Q: How does a nanobody grip a site that mixes a strand, greasy leucines and charged arginines? The target is a TlpA family protein disulfide reductase from Streptomyces.

Target sequence: MTGTAIDGRPIAVHDYRGNVLVVNAWASWCGPCRAEARDFSAVNTTLHTRGVRVMGVDTDASGAAGAAFAREHHVTYRSLHDPRTAQLLRIPKRLVSPQGYPYTFIVDRQGRIAAARMGQISRAELTALVEPLL

Starting nanobody: QVQLQESGGGSVQAGGSLRLSCVASGSITNFNYMDWYRQAPGKQRELVAGISSDGRTEYGDFVKGRFTISRDNAKNTVYLQMDSLKPEDTAVYYCAALYIISRNSAVQYWGHGTQVTVSS

Predicted starting complex, target first:
């Protein structure tokens, strides 16, 4: 994944190589995404020294909407702007829920996708997915 | 925690066969689906085959008929029998296992992948 962050600067998944990377797909209109933003920021901060990073994927049509949301919720991590959802791992078609925000996937230190969570994820659940990869 | 381990990859001549295996280990033993995906360089990851816990199967359009997925629930293992292989089947093959938590929530685990190379 590579492109432009909502802050206007370049961002790429390979810049996080060597870390466990938590990738969270979100939109400013998504209520459950608002509820979990604090937990992702906390993980980004508290697990930083253990080699964990968080990267968002803002799927809003306008980067300004995503940037306003990130400011309002004090998001501590950068987000890729991907309004066409061209770079996201696809949600399995078998799920009953038709639209998959929030959607989180975990990339290991070697850049391999290790796990994905469809739906809102708690800090404890997120930590449980990350810990085996540290 | 859950780990998926693929095996059975390798190099084969066009027209040949390979059998892939994937074993799931850890705290989850009743995955709703176990699947094979593949990814060739420069292409998106795509479903090859999937199988539900009660044995219902699905296949990607262009691989249907040449590959057979099967599952041993007692061993938490999924298999992919790949026959009549073509150079276009060259890719890293990934095992994935899906556990449905609730109507709106699921978790999917992925293996590291196994390389399949088909020579013309």
């Amino acid at each position: 994944m590579t492109g432009t962050a909502i802050d206007g600067r370049p961002i790429a998944v390979h810049d996080y190589r060597g870390n466990v990377l938590v990738v969270n797909a979100w939109a400013s209109w998504c209520g459950p995404c608002r509820a979990e933003a604090r937990d992702f920021s906390a993980v980004n901060t508290t697990l930083h020294t253990r080699g964990v990073r968080v990267m968002g994927v803002d799927t809003d049509a306008s980067g300004a909407a995503g940037a306003a949301f990130a400011r309002e919720h004090h998001v501590t991590y950068r987000s890729l702007h991907d309004p066409r959802t061209a770079q996201l791992l696809r949600i399995p078609k078998r799920l009953v829920s038709p639209q998959g925000y929030p959607y989180t996937f975990i990339v290991d230190r070697q850049g391999r996708i290790a796990a994905a969570r469809m739906g809102q994820i708690s800090r404890a659940e997120l930590t449980a997915l990350v810990e085996p990869l540290l | 925690q859950v780990q998926l381990q693929e095996s059975g990859g390798g190099s084969v001549q066009a027209g040949g066969s390979l059998r892939l295996s994937c074993v799931a280990s850890g705290s989850i033993t009743n995955f709703n689906y176990m699947d094979w995906y593949r990814q060739a360089p420069g292409k998106q990851r795509e479903l090859v085959a999937g199988i539900s816990s009660d044995g219902r199967t699905e296949y990607g359009d262009f691989v249907k008929g040449r590959f057979t997925i099967s599952r041993d629930n007692a061993k938490n293992t999924v298999y992919l029998q790949m026959d009549s292989l073509k150079p276009e089947d060259t890719a890293v093959y990934y095992c994935a296992a899906l556990y449905i938590i609730s109507r709106n929530s699921a978790v999917q685990y992925w293996g590291h992948g196994t390389q399949v190379t088909v020579s013309s």

A: It can use backbone hydrogen bonds, nonpolar contact and complementary charge. Initially, binder Ala106, Gln108 and Trp110 pair with the backbone of target Met118, Ala116 and Ala114, while binder Asp35 and Glu58 form salt bridges with target Arg94. Numbering is sequential along each chain. All structures and binding effects here are computed, with nothing measured.

Q: Ala106 in the binder's CDR3 loop meets target Met118 through its backbone. Evaluate Ala106→Tyr: better binder, worse binder, or equivalent?

A: A worse binder, by prediction. The backbone bond survives and the ring rests against Met118, so the contacts don't explain the loss.

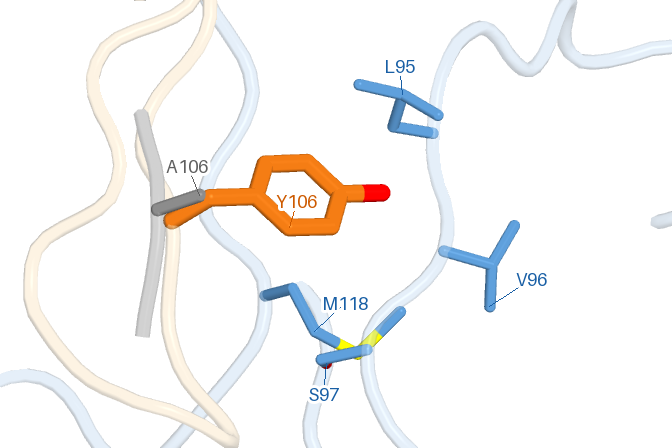
Ala106→Tyr, with the old side chain gray, the new one orange, and target Leu95, Val96, Ser97 and Met118 blue. Dashes in these pictures mark polar contacts in a single prediction; the discussion ignores those that don't recur across predictions.

Q: Val107 in CDR3 only grazes target Ala116, Arg117 and Leu129. Does binding get worse or better with Val107→Ile?

A: Better, as modelled, and this mutant becomes the current lead. Isoleucine settles against Arg117 and Leu129, and binder Leu98 and Gln108 gain contact with target Leu95. The extra carbon probably fills a gap.

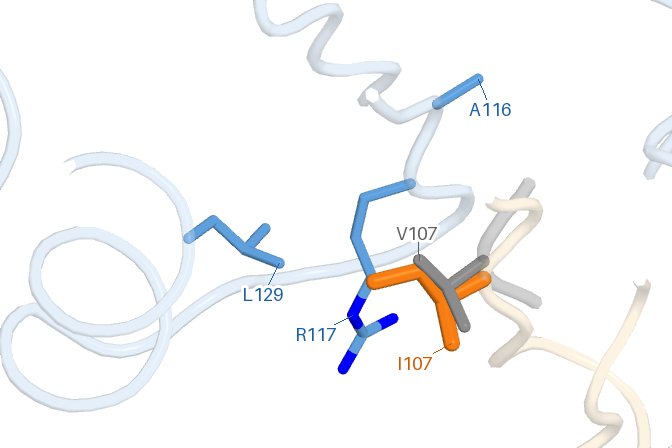
Val107→Ile beside target Ala116, Arg117 and Leu129.

Q: Classify the CDR3 mutant Tyr99→Lys, Ile100→Lys, Asn104→Asp and Gln108→Met as affinity-enhancing, affinity-reducing, or neutral. The first two positions lack lasting contacts, Asn104 touches target Gln99, and Gln108 meets target Leu95 and Ala116.

A: Predicted to be affinity-enhancing, so all four join the current lead. Met108 keeps the Ala116 backbone bond and lies against target Pro92, Arg94 and Leu95. The lysines find no steady partner, Asp104 skims target Met118 and Gly119, and binder Tyr37 reaches Pro92. Methionine plausibly suits this largely nonpolar patch, but no change can be credited alone.

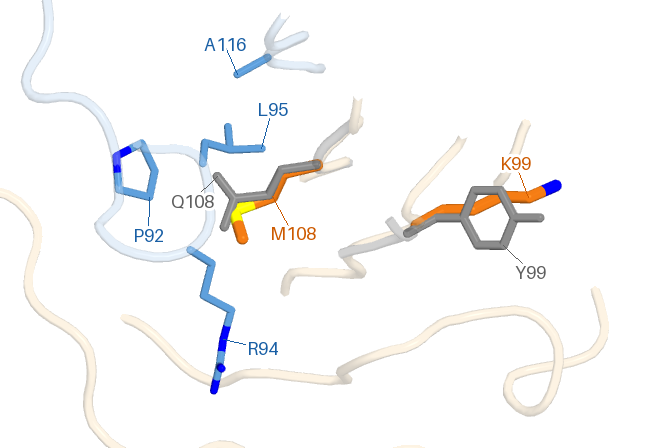
Gln108→Met and Tyr99→Lys, with target Pro92, Arg94, Leu95 and Ala116.

Q: Binder Asp35 pairs with target Arg94, which Gly50 only brushes. Binder Leu98 touches target Arg94 and Leu95, and Asp104 skims target Met118 and Gly119. Do Asp35→Asn, Gly50→Leu, Leu98→Ala and Asp104→Ser together make a better, worse or equivalent binder?

A: A far worse one is predicted, with no reliable placement on the target. Removing a charge and trimming a leucine may strip support from Arg94, though the changes can't be separated.

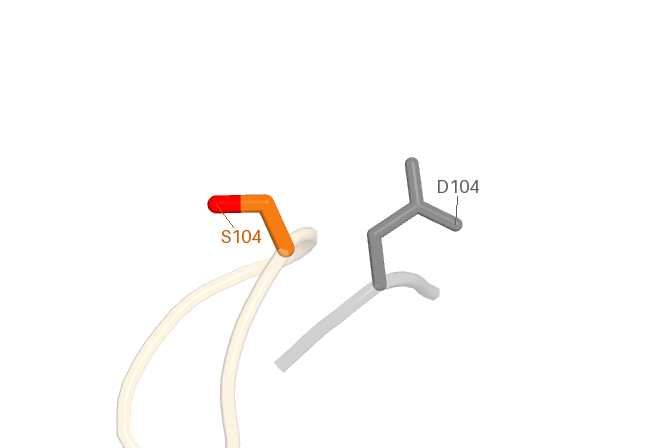
Asp104→Ser, with the mutant laid onto the current lead's pose and no target residue near enough to draw.

Q: Binder Ala106 still bonds to the backbone of target Met118. Does binding improve or decline with Ala106→Glu?

A: Modelled binding declines steeply. Glutamate keeps that bond and touches target Leu95 and Met118, but binder Met108 and Trp110 lose target Pro92. A charged side chain beside these nonpolar residues may disturb the neighboring packing.

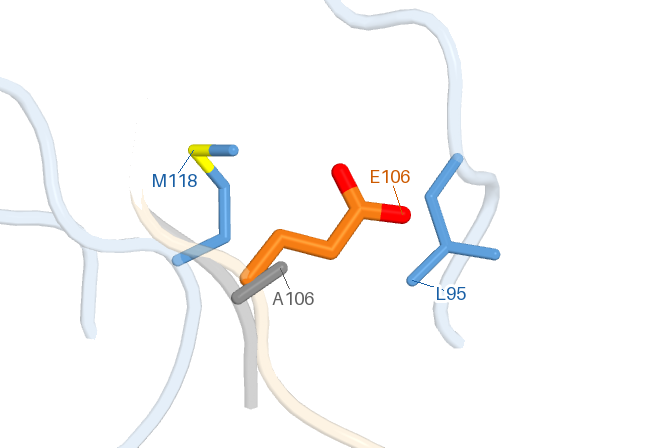
Ala106→Glu beside target Leu95 and Met118.

Q: How would you classify Lys100→Pro, Ile101→Leu, Ala106→Pro and Met108→Thr? Lys100 has no regular partner, Ile101 leans on target Arg117, Ala106 bonds to target Met118, and Met108 covers target Pro92, Arg94 and Leu95.

A: Strongly affinity-reducing, by computation, and no dependable complex emerges. Proline lacks an amide hydrogen and restricts the backbone, so at 106 it could spoil the strand pairing. The other changes may contribute too.

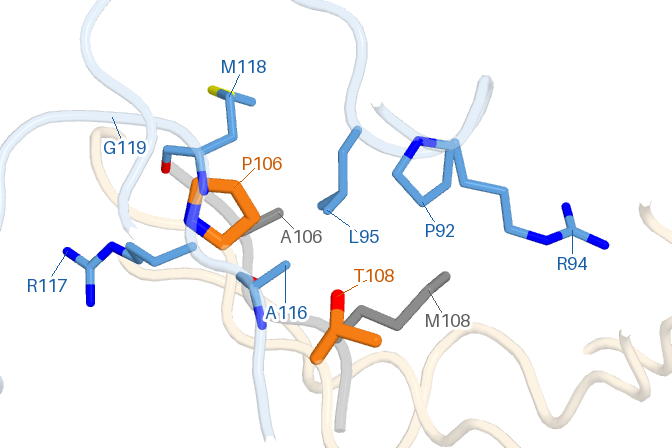
Met108→Thr and Ala106→Pro laid onto the current lead's pose, with target Pro92, Arg94, Leu95 and Ala116 through Gly119.

Q: Binder Tyr33, Asp35 and Leu98 gather around target Arg94, and binder Tyr109 rests on target Leu129. Evaluate Tyr33→Trp, Asp35→Asn, Leu98→Ile and Tyr109→Asn: better, worse, or equivalent?

A: Expected to bind far worse. The pose is too uncertain to give contacts. This mutant both neutralizes a partner of Arg94 and removes a ring from Leu129, and either could be costly.

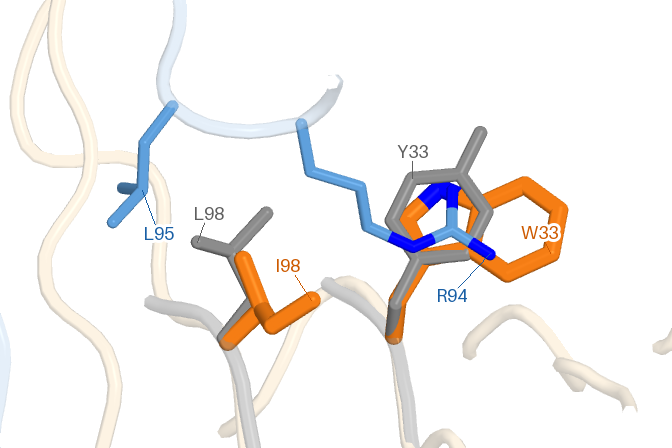
Leu98→Ile and Tyr33→Trp laid onto the current lead's pose, with target Arg94 and Leu95.

Q: Binder Ile107 sits against target Leu129. Does binding get worse or better with Ile107→Leu?

A: Much worse, in the prediction. Leucine makes only glancing contact with target Ala114, Ala115 and Leu129. Binder Gln1 loses Leu129, and binder Tyr37 loses target Pro92. The two side chains are isomers, so shape is the likely issue: leucine branches one carbon farther out.

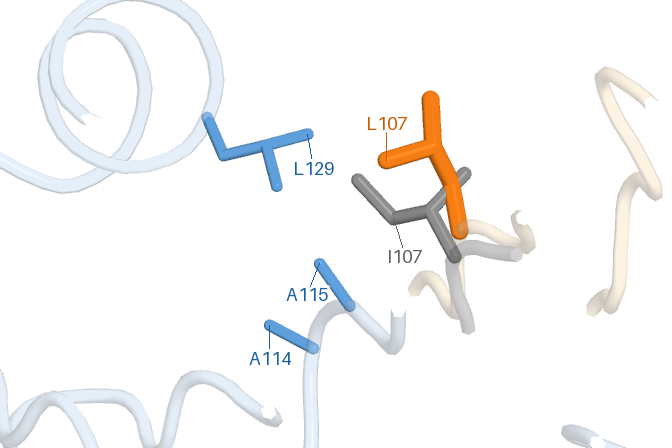
Ile107→Leu near target Ala114, Ala115 and Leu129, with the old binder laid onto the new pose.

Q: Binder Ile101 leans on target Arg117. Is Ile101→Thr affinity-enhancing, affinity-reducing, or neutral?

A: Modelled as sharply affinity-reducing. Threonine holds no lasting contact and the nanobody shifts, with binder Gln1 leaving target Ala128 and Leu129 and binder Arg45 meeting target Arg112. Arginine has a nonpolar stem, and isoleucine may steady the loop against it as a smaller, polar residue cannot.

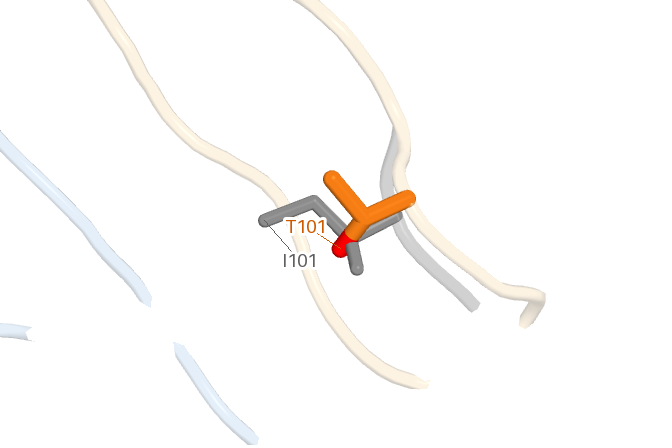
Ile101→Thr, with the old binder laid onto the new pose and no target residue near enough to draw.

Q: Is the mutant Thr57→Pro, Ile101→Pro, Ile107→Val and Met108→Glu a better, worse or equivalent binder? Thr57 in CDR2 has no stable contact, while the others touch target Arg117, Leu129 and the Leu95 patch, respectively.

A: Far worse by prediction, with no trustworthy pose. It undoes the helpful isoleucine at 107, puts a charge at 108 and adds prolines, so several causes are plausible.

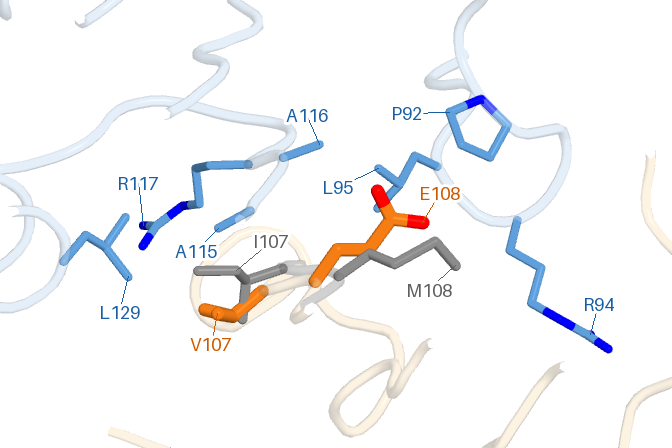
Met108→Glu and Ile107→Val laid onto the current lead's pose, with target Pro92, Arg94, Leu95, Ala115 through Arg117, and Leu129.

Q: Which way does binding go with Asp35→Pro, Asp104→Gln, Ile107→Phe and Tyr109→Asn? Asp35 pairs with target Arg94, Asp104 grazes target Met118 and Gly119, and Ile107 and Tyr109 share target Leu129.

A: Computed binding falls a long way, and the pose shifts. Gln104 hydrogen-bonds to target Arg117 and Met118, and Phe107 touches target Ala115 and Leu129, but Pro35 and Asn109 have no steady partners. The new bonds apparently don't repay what is lost, including the Asp35 salt bridge.

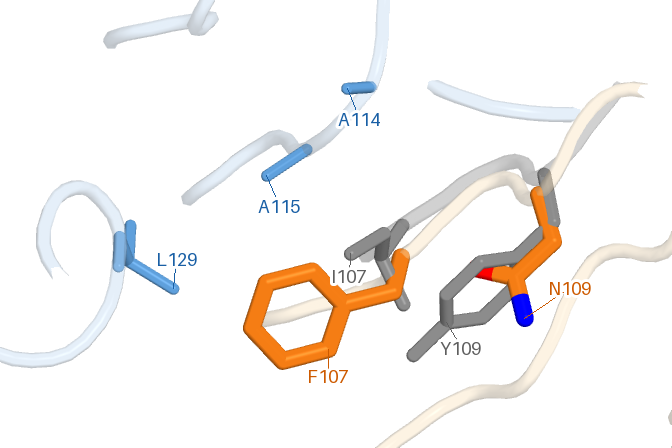
Ile107→Phe and Tyr109→Asn near target Ala114, Ala115 and Leu129, with the old binder laid onto the new pose.

Q: Binder Ile101 lies against a positive residue, target Arg117. How would you classify Ile101→Asp?

A: Strongly affinity-reducing, in the model. Aspartate forms no salt bridge or other lasting contact, and the binder moves, bringing its Arg45 near the like charge of target Arg112. Together with threonine, this suggests that position 101 depends on nonpolar contact.

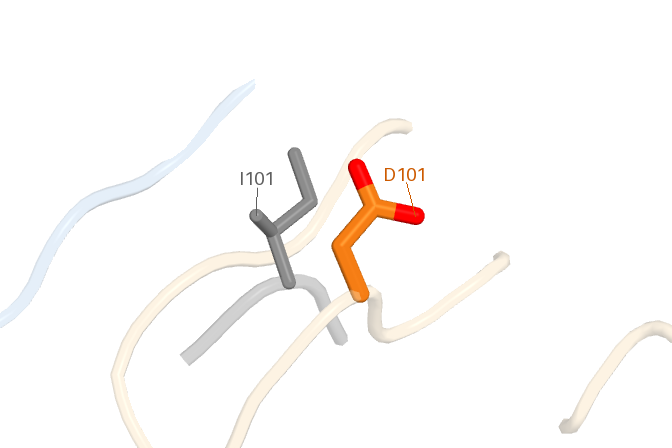
Ile101→Asp, with the old binder laid onto the new pose and no target residue within drawing range.

Q: Binder Met108 covers target Pro92, Arg94 and Leu95 and bonds to the backbone of target Ala116. Evaluate Met108→Glu alone: better, worse, or equivalent?

A: A far worse binder is expected. In a shifted pose, glutamate leaves that patch and pairs its backbone with target Ala114 instead. Burying a carboxylate against proline and leucine is probably too costly, even with Arg94 nearby.

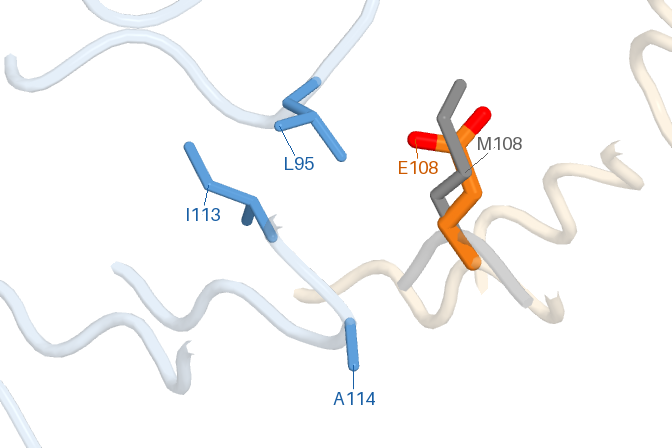
Met108→Glu near target Leu95, Ile113 and Ala114, with the old binder laid onto the new pose.

Q: Does binding get worse or better with Tyr33→Arg, Ala106→Glu, Ile107→Arg and Tyr109→Ile? Tyr33 touches target Arg94, Ala106 bonds to target Met118, and the other two meet target Leu129.

A: Much worse, as computed, and the binder finds no convincing position. Ala106→Glu is already damaging alone, and new positive charges facing Arg94 and the greasy Leu129 may add to the penalty.

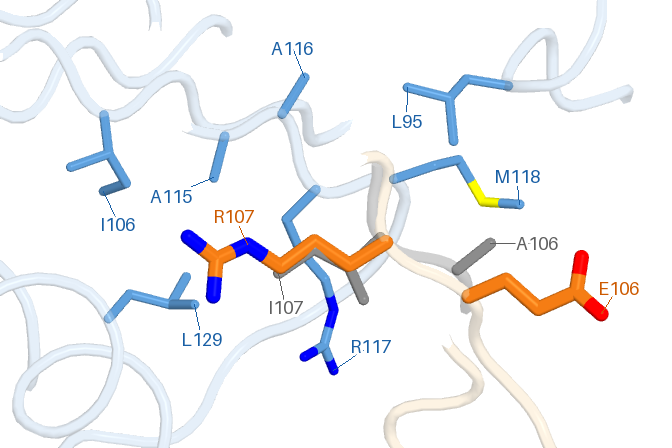
Ala106→Glu and Ile107→Arg laid onto the current lead's pose, with target Leu95, Ile106, Ala115 through Met118, and Leu129.

Q: Classify Leu98→Gly, Asp104→Thr, Ser105→Leu and Ala106→Arg. Leu98 rests on target Arg94 and Leu95, Asp104 and Ser105 lightly touch the target around Met118, and Ala106 bonds to that residue's backbone.

A: Predicted to be heavily affinity-reducing, with a different pose altogether. Thr104 hydrogen-bonds to target Arg117, Leu105 meets target Leu95 and Ala116, and Arg106 lands on target Leu129. The loop seems to fall out of register with the target strand, though no single change can be blamed.

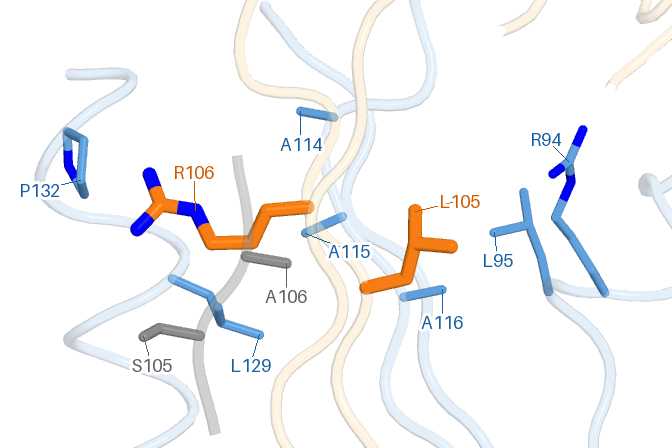
Ser105→Leu and Ala106→Arg near target Arg94, Leu95, Ala116, Leu129 and Pro132, with the old binder laid onto the new pose.

Q: Binder Ile107 contacts target Leu129. Does Ile107→Met give a better, worse or equivalent binder?

A: About equivalent, by prediction, so the current lead keeps isoleucine. Methionine reaches target Ala116, Arg117 and Leu129, while binder Tyr37 loses target Pro92 and binder Ile101 loses Arg117. Its flexible chain may adapt to a space that leucine fits poorly and valine underfills.

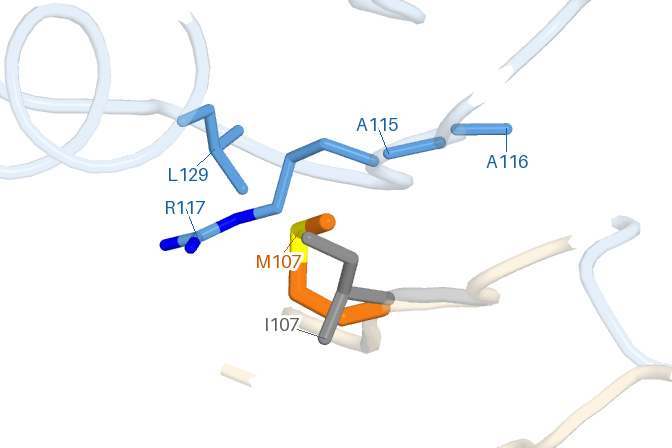
Ile107→Met beside target Ala115, Ala116, Arg117 and Leu129.

Q: Binder Ala106 pairs with the backbone of target Met118. Is binding stronger or weaker with Ala106→Ile?

A: Far weaker, as modelled. The pose shifts, the backbone bond moves to target Ala116, and binder Leu98 loses target Leu95. Alanine seems to suit the pairing best, although size alone can't be the explanation, since the larger tyrosine costs less in the starting design.

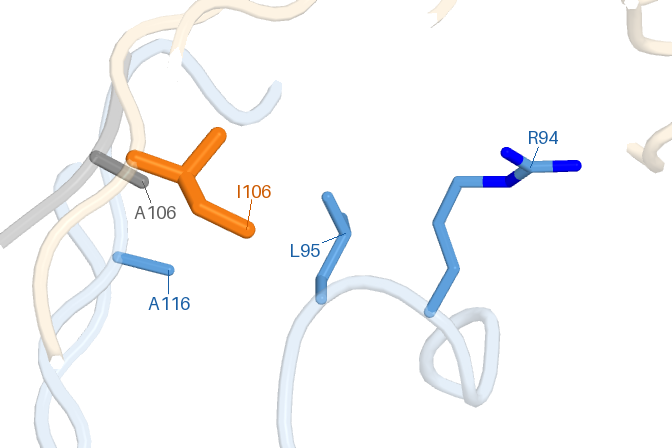
Ala106→Ile near target Arg94, Leu95 and Ala116, with the old binder laid onto the new pose.

Q: Asp35 in CDR1 lies against target Arg94 and forms a salt bridge with it. Is Asp35→Tyr affinity-enhancing, affinity-reducing, or neutral?

A: Severely affinity-reducing, by computation, with no credible pose. This single change shows that the position matters in its own right. The lost charge is a likely cause, but the ring's bulk could also interfere.

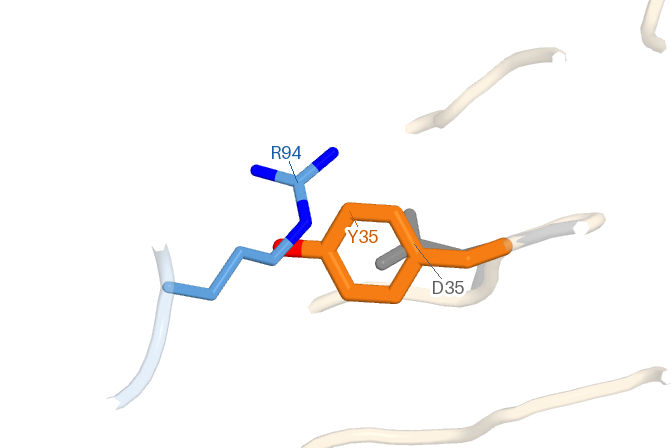
Asp35→Tyr laid onto the current lead's pose, with target Arg94.

Q: Which design comes out best overall?

A: The one carrying Tyr99→Lys, Ile100→Lys, Asn104→Asp, Val107→Ile and Gln108→Met. It is predicted to bind far better than the start, with a confidently modelled interface.

Final sequence: QVQLQESGGGSVQAGGSLRLSCVASGSITNFNYMDWYRQAPGKQRELVAGISSDGRTEYGDFVKGRFTISRDNAKNTVYLQMDSLKPEDTAVYYCAALKKISRDSAIMYWGHGTQVTVSS

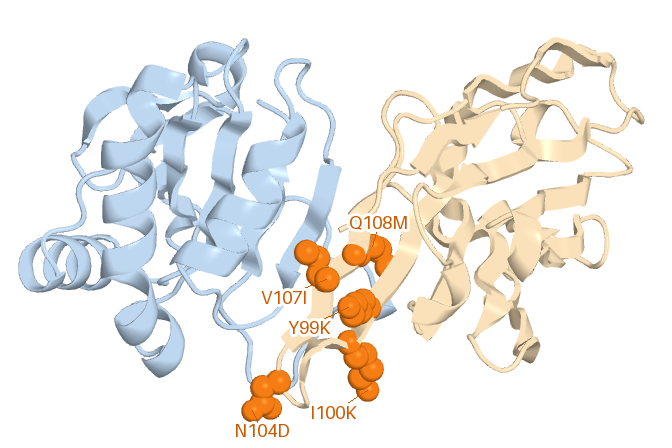
The whole final complex, with the target pale blue, the binder pale orange, and side chains that differ from the start as orange spheres.

Q: What does this target want from a binder?

A: The predictions favor backbone pairing of binder positions 106, 108 and 110 with target Met118, Ala116 and Ala114, supported by well-fitted nonpolar side chains. That means alanine at 106, isoleucine at 101 against target Arg117, isoleucine or methionine at 107 against target Leu129, and methionine at 108 over target Pro92 and Leu95. They also favor aspartate at 35 facing target Arg94. Binder Tyr33, Glu58 and Leu98 surround that arginine, and Tyr109 and Trp110 add aromatic packing, though none of these is tested alone.

The predictions argue against replacing Asp35, enlarging Ala106, making 101 polar, or putting leucine at 107 or glutamate at 108. They also warn against new contacts that come with a displaced pose, since every such mutant is expected to bind far worse.